The starting design was a 67-residue minibinder that laid two helices against a thioredoxin domain-containing protein from Bacteroidota. All structures and effects on binding described here came from computation, not from experiment.

Target sequence: MKFKILICIIFFIVSAQKSQSQNYQVYNFNQLEPLLNLKNDTTYVINFWATWCKPCIEEMPAFNQLHLNYISQKVAVILVSLDFGNNYQSRIYKFAQKHSLKPQIIILDDPKSNIWIDKVSPEWSGAIPATLIYNRNKRMFFEQSFNYKELEEKLKNFIE

Starting design: MKRRRRRRRFPFDPYGDMYIFFLGRNFERLREEAEEAGDEEYYELLDSYRDRYEEEFEEFYRERYYQ

Co-folded model of the target and the binder:
């Protein structure tokens, strides 16, 4: 009797949690831009990626590791998906689960890229992967792939 | 930075949304990189993915953003 009751409780909890975890916050650029310009003690590591970008996926272990190693040190890693088209929420969710993505994921859904790419960084060509690292004192943009050693080296210039 | 732009930004074009051009350049660059790496499966995937998303983008986003 107690064993059957425990099984029912576990099944109910899992079902409820599954139904709540399927939608990432969607931003147009005007909504995203404040997140790129916060004035606090946190260092932000903002990565631009998409599910169709194999080099972006291959570098995700570095961003996972950075997130896990520095989350208690006022470092926020945010993965900004540039995926578009039908079903991008489901596609991004499946990729995030498959690749065990740990950082916060948000979606930039703004087709006027000729306007917002320059506003992210004047030197950005729009190529991904690309990473913005900033805090209140310093701002750097990197149009490159990272392994963990390279990514951590760049971050340390902001938090030392 | 790969090159300097002769103009600071592309002009706005309501029918030829620059989003497709910038994302198309990513697909072309990634396809070239896949070819150089000998990754034929990814190369062909990028071609089919780009074509589907260029067509879908024109229909889906034009109506949403340029009504």
């Amino acid at each position: 009797m107690k064993f059957k009751i425990l099984i029912c409780i576990i099944f109910f909890i899992v079902s409820a949690q599954k139904s709540q975890s399927q939608n990432y916050q969607v931003y147009n650029f005007n909504q995203l831009e404040p997140l790129l310009n916060l004035k606090n003690d946190t260092t932000y590591v903002i990565n631009f990626w998409a599910t169709w970008c194999k080099p972006c996926i291959e570098e995700m272990p570095a961003f996972n590791q950075l997130h896990l190693n520095y989350i208690s040190q006022k470092v926020a890693v945010i993965l900004v998906s540039l995926d578009f088209g039908n079903n991008y929420q489901s596609r991004i969710y499946k990729f995030a689960q498959k690749h065990s993505l740990k950082p916060q994921i948000i979606i930039l859904d703004d087709p006027k890229s000729n306007i917002w790419i320059d506003k992210v960084s004047p030197e950005w060509s729009g190529a991904i992967p690309a990473t913005l690292i900033y805090n209140r004192n310093k701002r750097m943009f990197f149009e490159q792939s990272f392994n963990y050693k390279e990514l951590e080296e760049k971050l340390k210039n902001f938090i030392e | 930075m790969k090159r300097r732009r002769r103009r600071r930004r592309f002009p706005f074009d309501p029918y030829g949304d620059m989003y497709i051009f910038f994302l198309g350049r990513n697909f072309e660059r990634l396809r070239e990189e896949a070819e150089e790496a000998g990754d034929e499966e990814y190369y062909e995937l990028l071609d089919s993915y780009r074509d589907r998303y260029e067509e879908e983008f024109e229909e889906f986003y034009r109506e949403r953003y340029y009504q």

Binder residues Leu23, Asn26, Phe27, Leu30, Tyr42 and Tyr49 gathered around Trp52, in a target loop. Nearby, binder Tyr19, Tyr53 and Phe57 rested on target Phe84, while Met18 and Phe22 reached the target helix bearing Ser113. Each step mutated the best design so far and was judged against it.

Step 1 made Leu30Met in the first helix, where leucine had packed against target Trp52, Cys53 and Pro55. Incorporating it was predicted to reduce affinity sharply. No reliable binding mode emerged, suggesting that this nonpolar patch suited a compact, branched side chain better than a longer, flexible one.

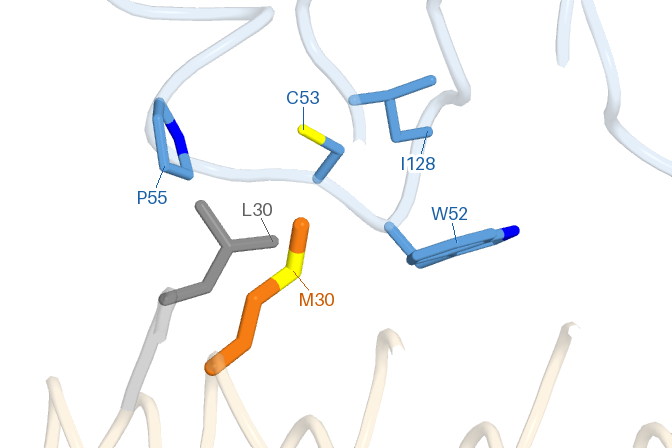
Leu30Met beside target Trp52, Cys53 and Pro55, with the old side chain gray, the new one orange and target residues blue. These views use one predicted model apiece and draw its polar contacts as dashes; only those that persist from model to model count as bonds in the text.

Step 2 combined Arg5Lys, Tyr19Asp and Tyr65Asn. Arg5 had no lasting contact, Tyr19 had touched target Phe84, Pro111 and Ser113, and Tyr65 had touched Pro111. The variant's modelled grip loosened. Asp19 kept Pro111 and hydrogen-bonded to Ser113 but left Phe84, and Asn65 lost contact. The new bonds may not have repaid the loss of two rings and a charge placed beside nonpolar surface.

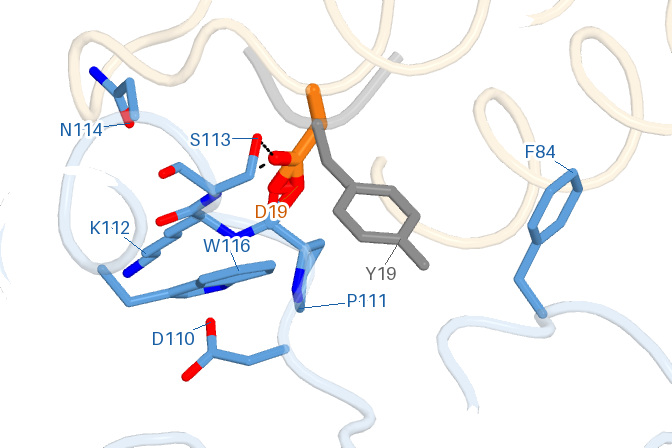
Tyr19Asp near target Phe84, Pro111 and Ser113.

Step 3 introduced Asp17Trp, Arg29Leu and Asp39Glu. Asp17 had no stable partner, Arg29 had hydrogen-bonded to the backbone of target Ile128, and Asp39 had formed a salt bridge with target Lys54. The computed outcome was a much looser binder, and its position was uncertain. Leucine cannot supply arginine's side-chain hydrogen bond, although any of the mutations could have contributed.

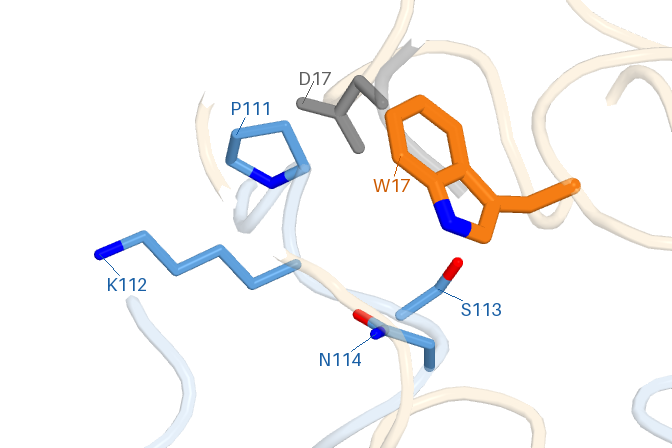
Asp17Trp, overlaid on the earlier pose, near target Pro111, Lys112, Ser113 and Asn114.

Step 4 made Tyr42Lys in the second helix. The tyrosine had lain against target Lys54 and hydrogen-bonded to the backbone of Trp52 and Lys54. Affinity was estimated to be far below that of the best design so far, and the complex could not be modelled with confidence. Lysine probably failed to reproduce the ring's precisely placed hydroxyl, and it brought a like charge toward Lys54.

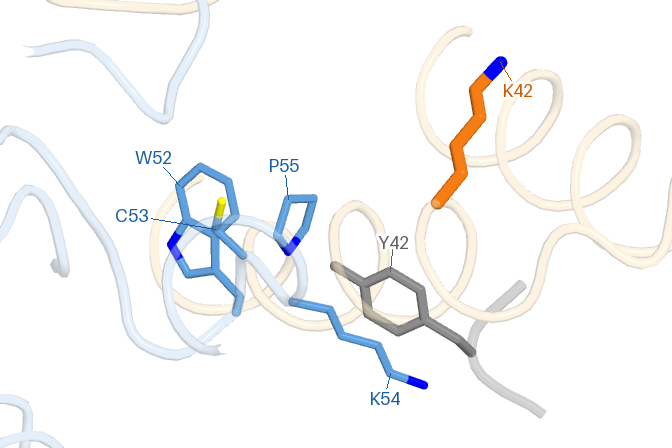
Tyr42Lys, overlaid on the earlier pose, beside target Trp52 and Lys54.

Step 5 made Glu56Ser. The glutamate had contacted target Gly85 and Asn86, accepting a hydrogen bond from the latter's backbone. Following this mutation, the binder was expected to bind less tightly. No dependable pose was obtained, but serine was plausibly too short to reach that loop.

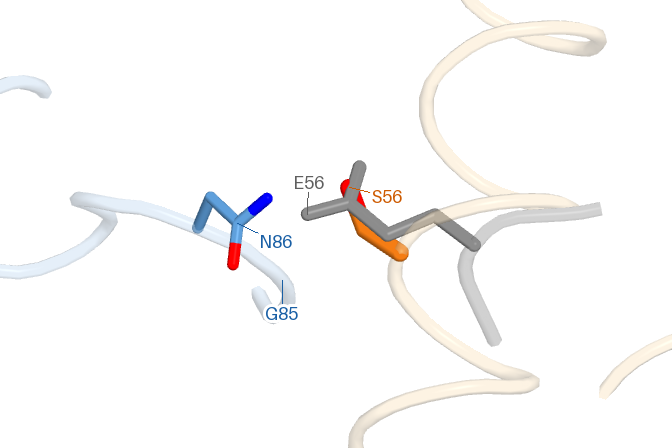
Glu56Ser beside target Gly85 and Asn86.

Step 6 made Phe22Ser, replacing a ring that had rested on target Ser113 and Ile117. Incorporating the serine was predicted to reduce affinity greatly, and the binder found no convincing placement. A small polar residue presumably left this face of the target helix uncovered.

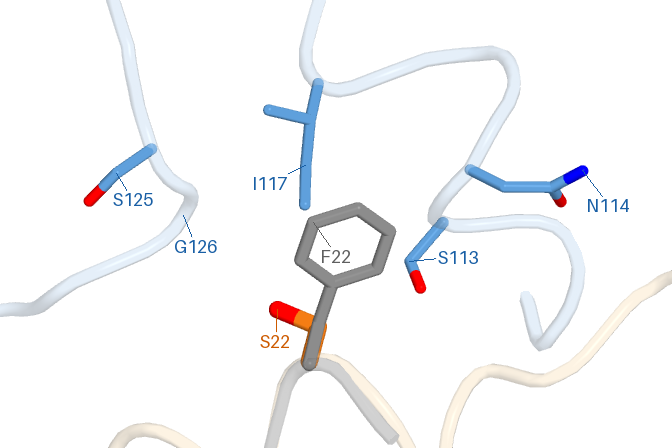
Phe22Ser near target Ser113 and Ile117.

Step 7 combined Tyr19Arg, Phe27Glu and Arg29Trp, whose original residues had met the target's Phe84 and Pro111 patch, Trp52, and the Ile128 backbone, respectively. The predicted grip loosened markedly, leaving no trustworthy structure. Charges at two packing positions and the loss of arginine's hydrogen bond were all possible causes.

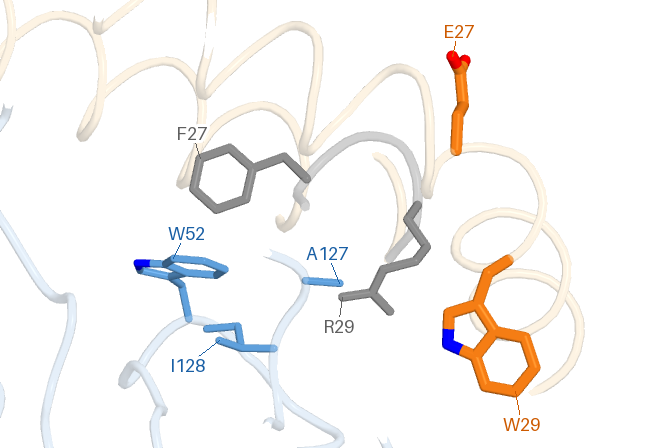
Arg29Trp and Phe27Glu, overlaid on the earlier pose, near target Trp52, Ala127 and Ile128.

Step 8 joined Leu30Met with Tyr49Ile and Tyr53Glu. Leu30 and Tyr49 had both touched target Trp52, while Tyr53 had packed on Phe84 and Arg91 and hydrogen-bonded to the latter. The result was a binder predicted to be much looser, with an unresolved pose. Leu30Met had done as much alone, so little could be learned about either tyrosine.

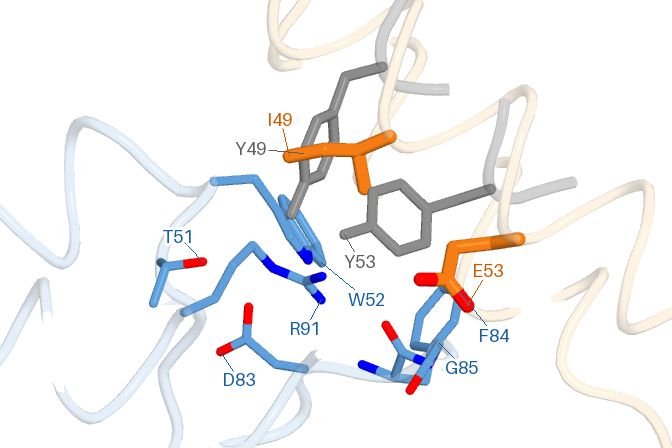
Tyr53Glu and Tyr49Ile near target Trp52, Phe84 and Arg91.

Step 9 introduced Tyr19Gln, Leu23Asn and Tyr49His. Tyr19 had leaned on target Phe84 and Pro111, Leu23 had bridged Trp52 and Phe84, and Tyr49 had flanked Trp52. Estimated affinity fell far below that of the best design so far, and no clear binding mode remained. Together, the more polar side chains probably made a poor cover for the target's aromatic rings.

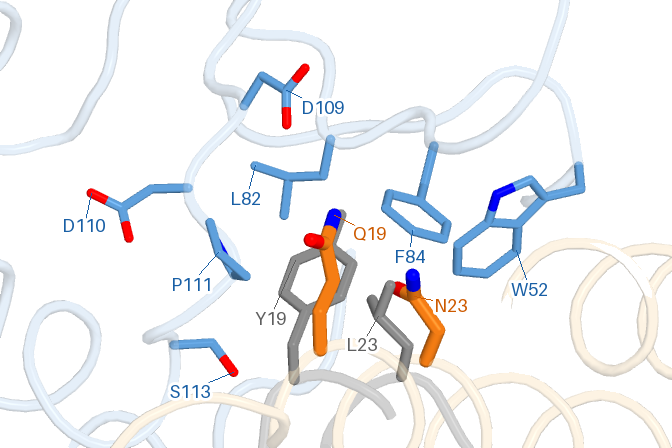
Tyr19Gln and Leu23Asn near target Trp52, Phe84 and Pro111.

Step 10 made Tyr19Leu alone, at the position touching target Phe84, Pro111 and Ser113. Following it, the binder was expected to bind about as tightly as before, and the mutation was not kept. Leu19 retained only Pro111, and the hydrogen bonds from binder Met18 and Glu56 disappeared. The ring therefore seemed dispensable given a nonpolar replacement, though the contacts did not explain why these losses cost so little.

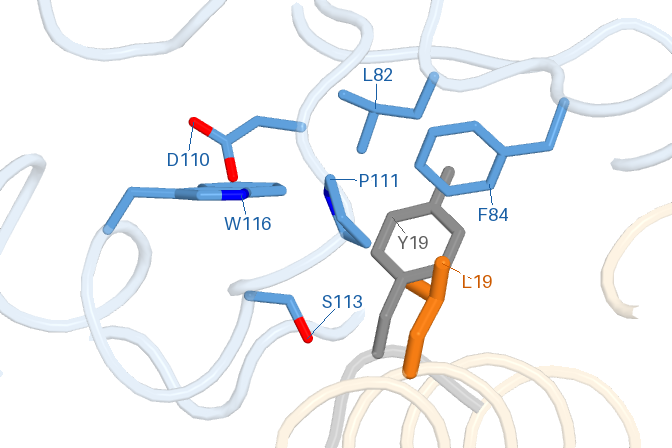
Tyr19Leu near target Phe84, Pro111 and Ser113.

Step 11 combined Arg9Gly, Leu46Phe and Tyr49Asn. Arg9 had no lasting contact, Leu46 had only grazed target Trp52, and Tyr49 had packed against it. Incorporating these was predicted to reduce affinity severely, and the docking became uncertain. Losing the ring at position 49, or crowding at position 46, might have disturbed the fit around Trp52.

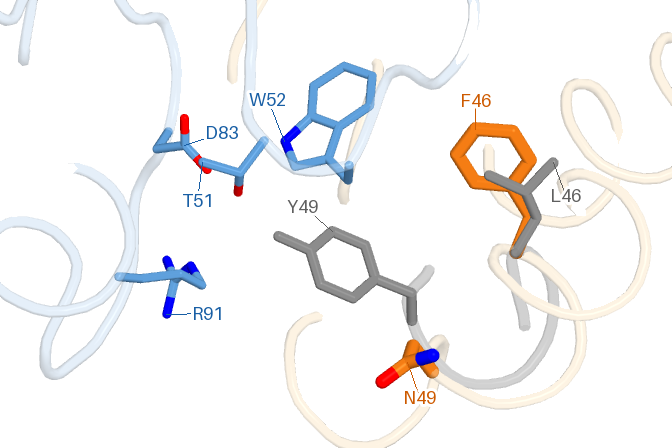
Tyr49Asn and Leu46Phe, overlaid on the earlier pose, near target Trp52 and Arg91.

Step 12 introduced Phe27Ile, Leu45Phe and Arg52Glu. Phe27 had touched target Trp52, whereas binder Leu45 and Arg52 had no steady partners. The modelled grip tightened, and this variant became the best design so far, carrying all three mutations forward. Ile27 still touched Trp52 and Phe45 now joined it, while Glu52 made no lasting contact. Binder Phe60 also reached target Gly85, and Tyr53 lost its hydrogen bond to Arg91. Fuller enclosure of Trp52 was a plausible cause, but no mutation was tested separately.

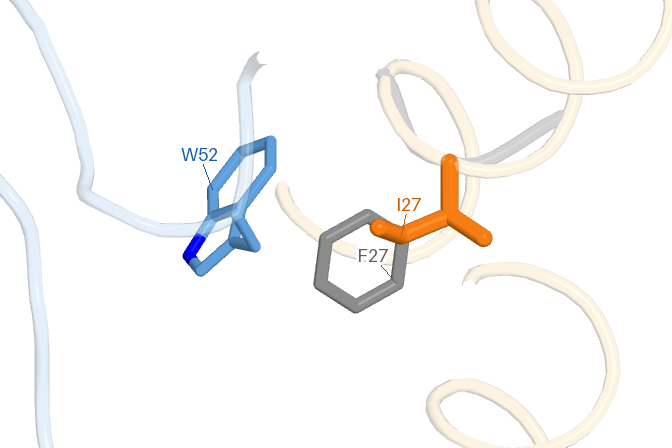
Phe27Ile beside target Trp52.

Step 13 made Asn26Gln. The asparagine had packed against target Trp52 and hydrogen-bonded to the backbone of both Gly126 and Ile128. The computation indicated a far looser binder. Gln26 kept Trp52 and the Ile128 bond and touched Ala127, but lost the Gly126 bond, while binder Phe22 and Phe60 each lost a contact. One extra methylene apparently put the amide out of register with the target loop.

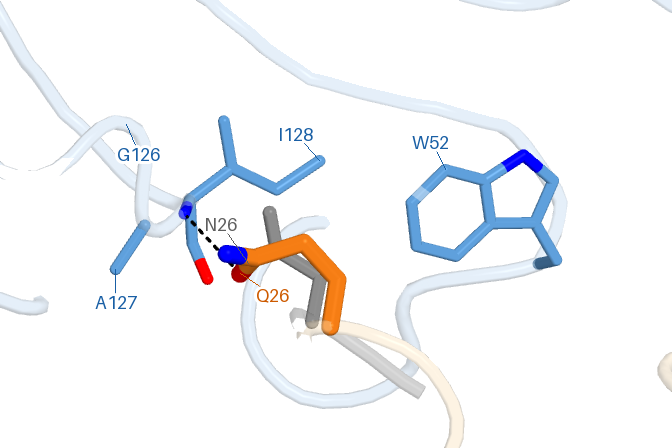
Asn26Gln beside target Trp52, Gly126, Ala127 and Ile128.

Step 14 combined Gly16Val, Leu23His and Tyr49Arg. Gly16 had no steady contact, Leu23 had spanned target Trp52 and Phe84, and Tyr49 had lain against Trp52. Affinity was estimated to be lower than that of the best design so far. Val16 gained no partner, His23 left Trp52 to sit on target Leu82 and Phe84, and Arg49 left Trp52 and lay near target Arg91. Uncovering the tryptophan and pairing like charges were the likely costs.

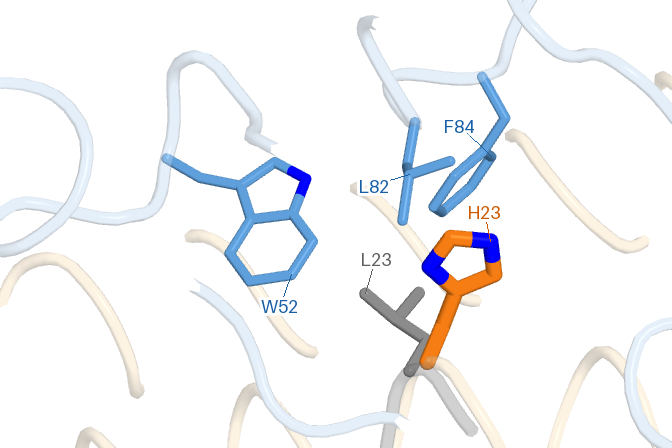
Leu23His near target Trp52, Leu82 and Phe84.

Step 15 joined Leu23His and Tyr49Arg with Asn26Gln. All three original residues had touched target Trp52, and Asn26 had also bonded to Gly126 and Ile128. Following these mutations, the binder was expected to bind much less tightly, and it could not be placed reliably. Asn26Gln had been very costly alone, and the other two may have further exposed Trp52.

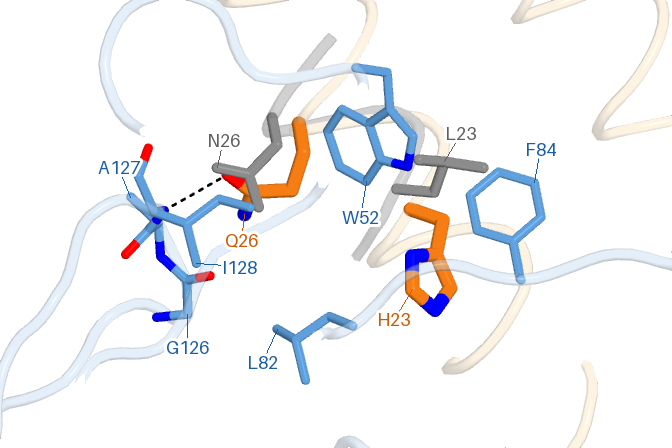
Asn26Gln and Leu23His near target Trp52, Phe84, Gly126 and Ile128.

Step 16 introduced Met18Lys, Arg25Leu and Phe57Ile. Met18 had touched target Asn114 and bonded through its backbone to Ser113, Arg25 had brushed Ser125, and Phe57 had rested on Phe84. Incorporating them was predicted to reduce affinity. Lys18 preserved methionine's contacts, but Leu25 and Ile57 had none, and the binder shifted, breaking the salt bridge between its Arg64 and target Asp109. Lost packing on Phe84 may have contributed.

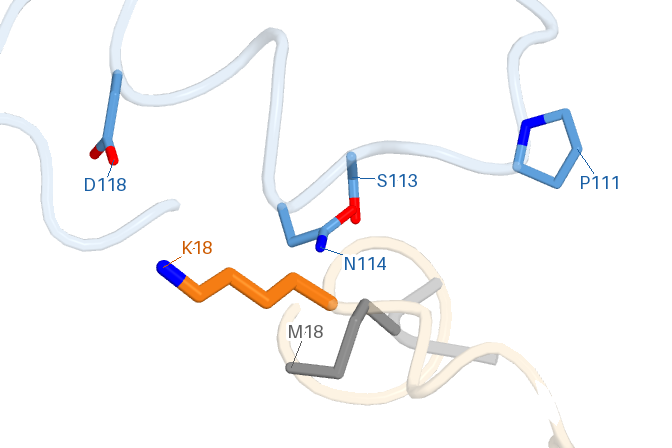
Met18Lys near target Ser113 and Asn114.

Step 17 made Tyr42Trp. The tyrosine had packed against target Lys54 and Pro55 and bonded to the backbone of Trp52 and Lys54. The predicted grip loosened greatly. Trp42 touched target Trp52, Lys54 and Ile57 but made neither hydrogen bond. Together with Tyr42Lys, this suggested that the position depended on a well-placed hydroxyl, which bulk could not replace.

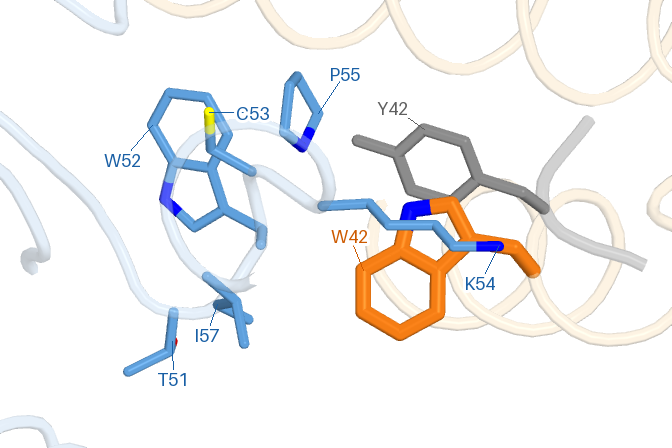
Tyr42Trp beside target Trp52, Lys54, Pro55 and Ile57.

Step 18 made Gly16Val alone, at a position in the first helix with no steady target contact. The outcome was a binder predicted to be tighter, and the mutation was kept. Val16 itself still had no partner, but the pose shifted: binder Pro14 reached target Pro111, Tyr15 reached Phe84, and Asp17 took over Met18's backbone bond to Ser113. Met18 also left Asn114, and Tyr19 left Pro111. Replacing a flexible glycine may have reshaped the start of the helix. The result also pointed to Leu23His, Tyr49Arg or both as the liability in step 14.

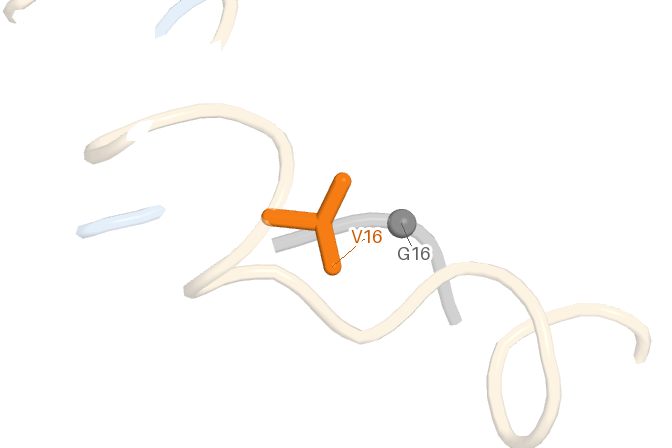
Gly16Val, with the old binder overlaid on the new pose and no target residue close enough to be drawn.

The best design overall carried Gly16Val, Phe27Ile, Leu45Phe and Arg52Glu. It was predicted to bind far more tightly than the starting design, through a confidently modelled interface.

Final design: MKRRRRRRRFPFDPYVDMYIFFLGRNIERLREEAEEAGDEEYYEFLDSYRDEYEEEFEEFYRERYYQ

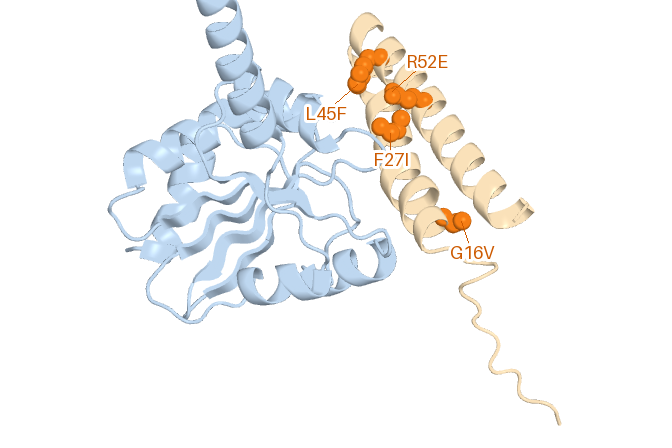
The final complex, with the target pale blue, the binder pale orange and side chains that differ from the start as orange spheres.

Overall, the predictions favored a nonpolar and aromatic enclosure for target Trp52, supplied by binder Phe22, Leu23, Ile27, Leu30, Phe45 and Tyr49. Single mutations supported a large nonpolar residue at position 22 and leucine over methionine at 30, whereas the other four were varied only in combination. Target Phe84 and Pro111 were covered by the start of the first helix, where valine was preferred to glycine at 16 and either tyrosine or leucine served at 19.

The predictions also favored polar groups of the right reach for the target's loop backbone: Asn26 for Gly126 and Ile128, Tyr42 for Trp52 and Lys54, and Glu56 for Asn86. The hydrogen bond from Arg29 to target Ile128 and the salt bridge from Asp39 to target Lys54 persisted but were never tested alone. The changes to avoid were those that altered the reach of these polar groups or shrank Phe22 to a small polar residue and, less certainly, those that made the Trp52 enclosure more polar or placed positive charge near target Lys54 or Arg91.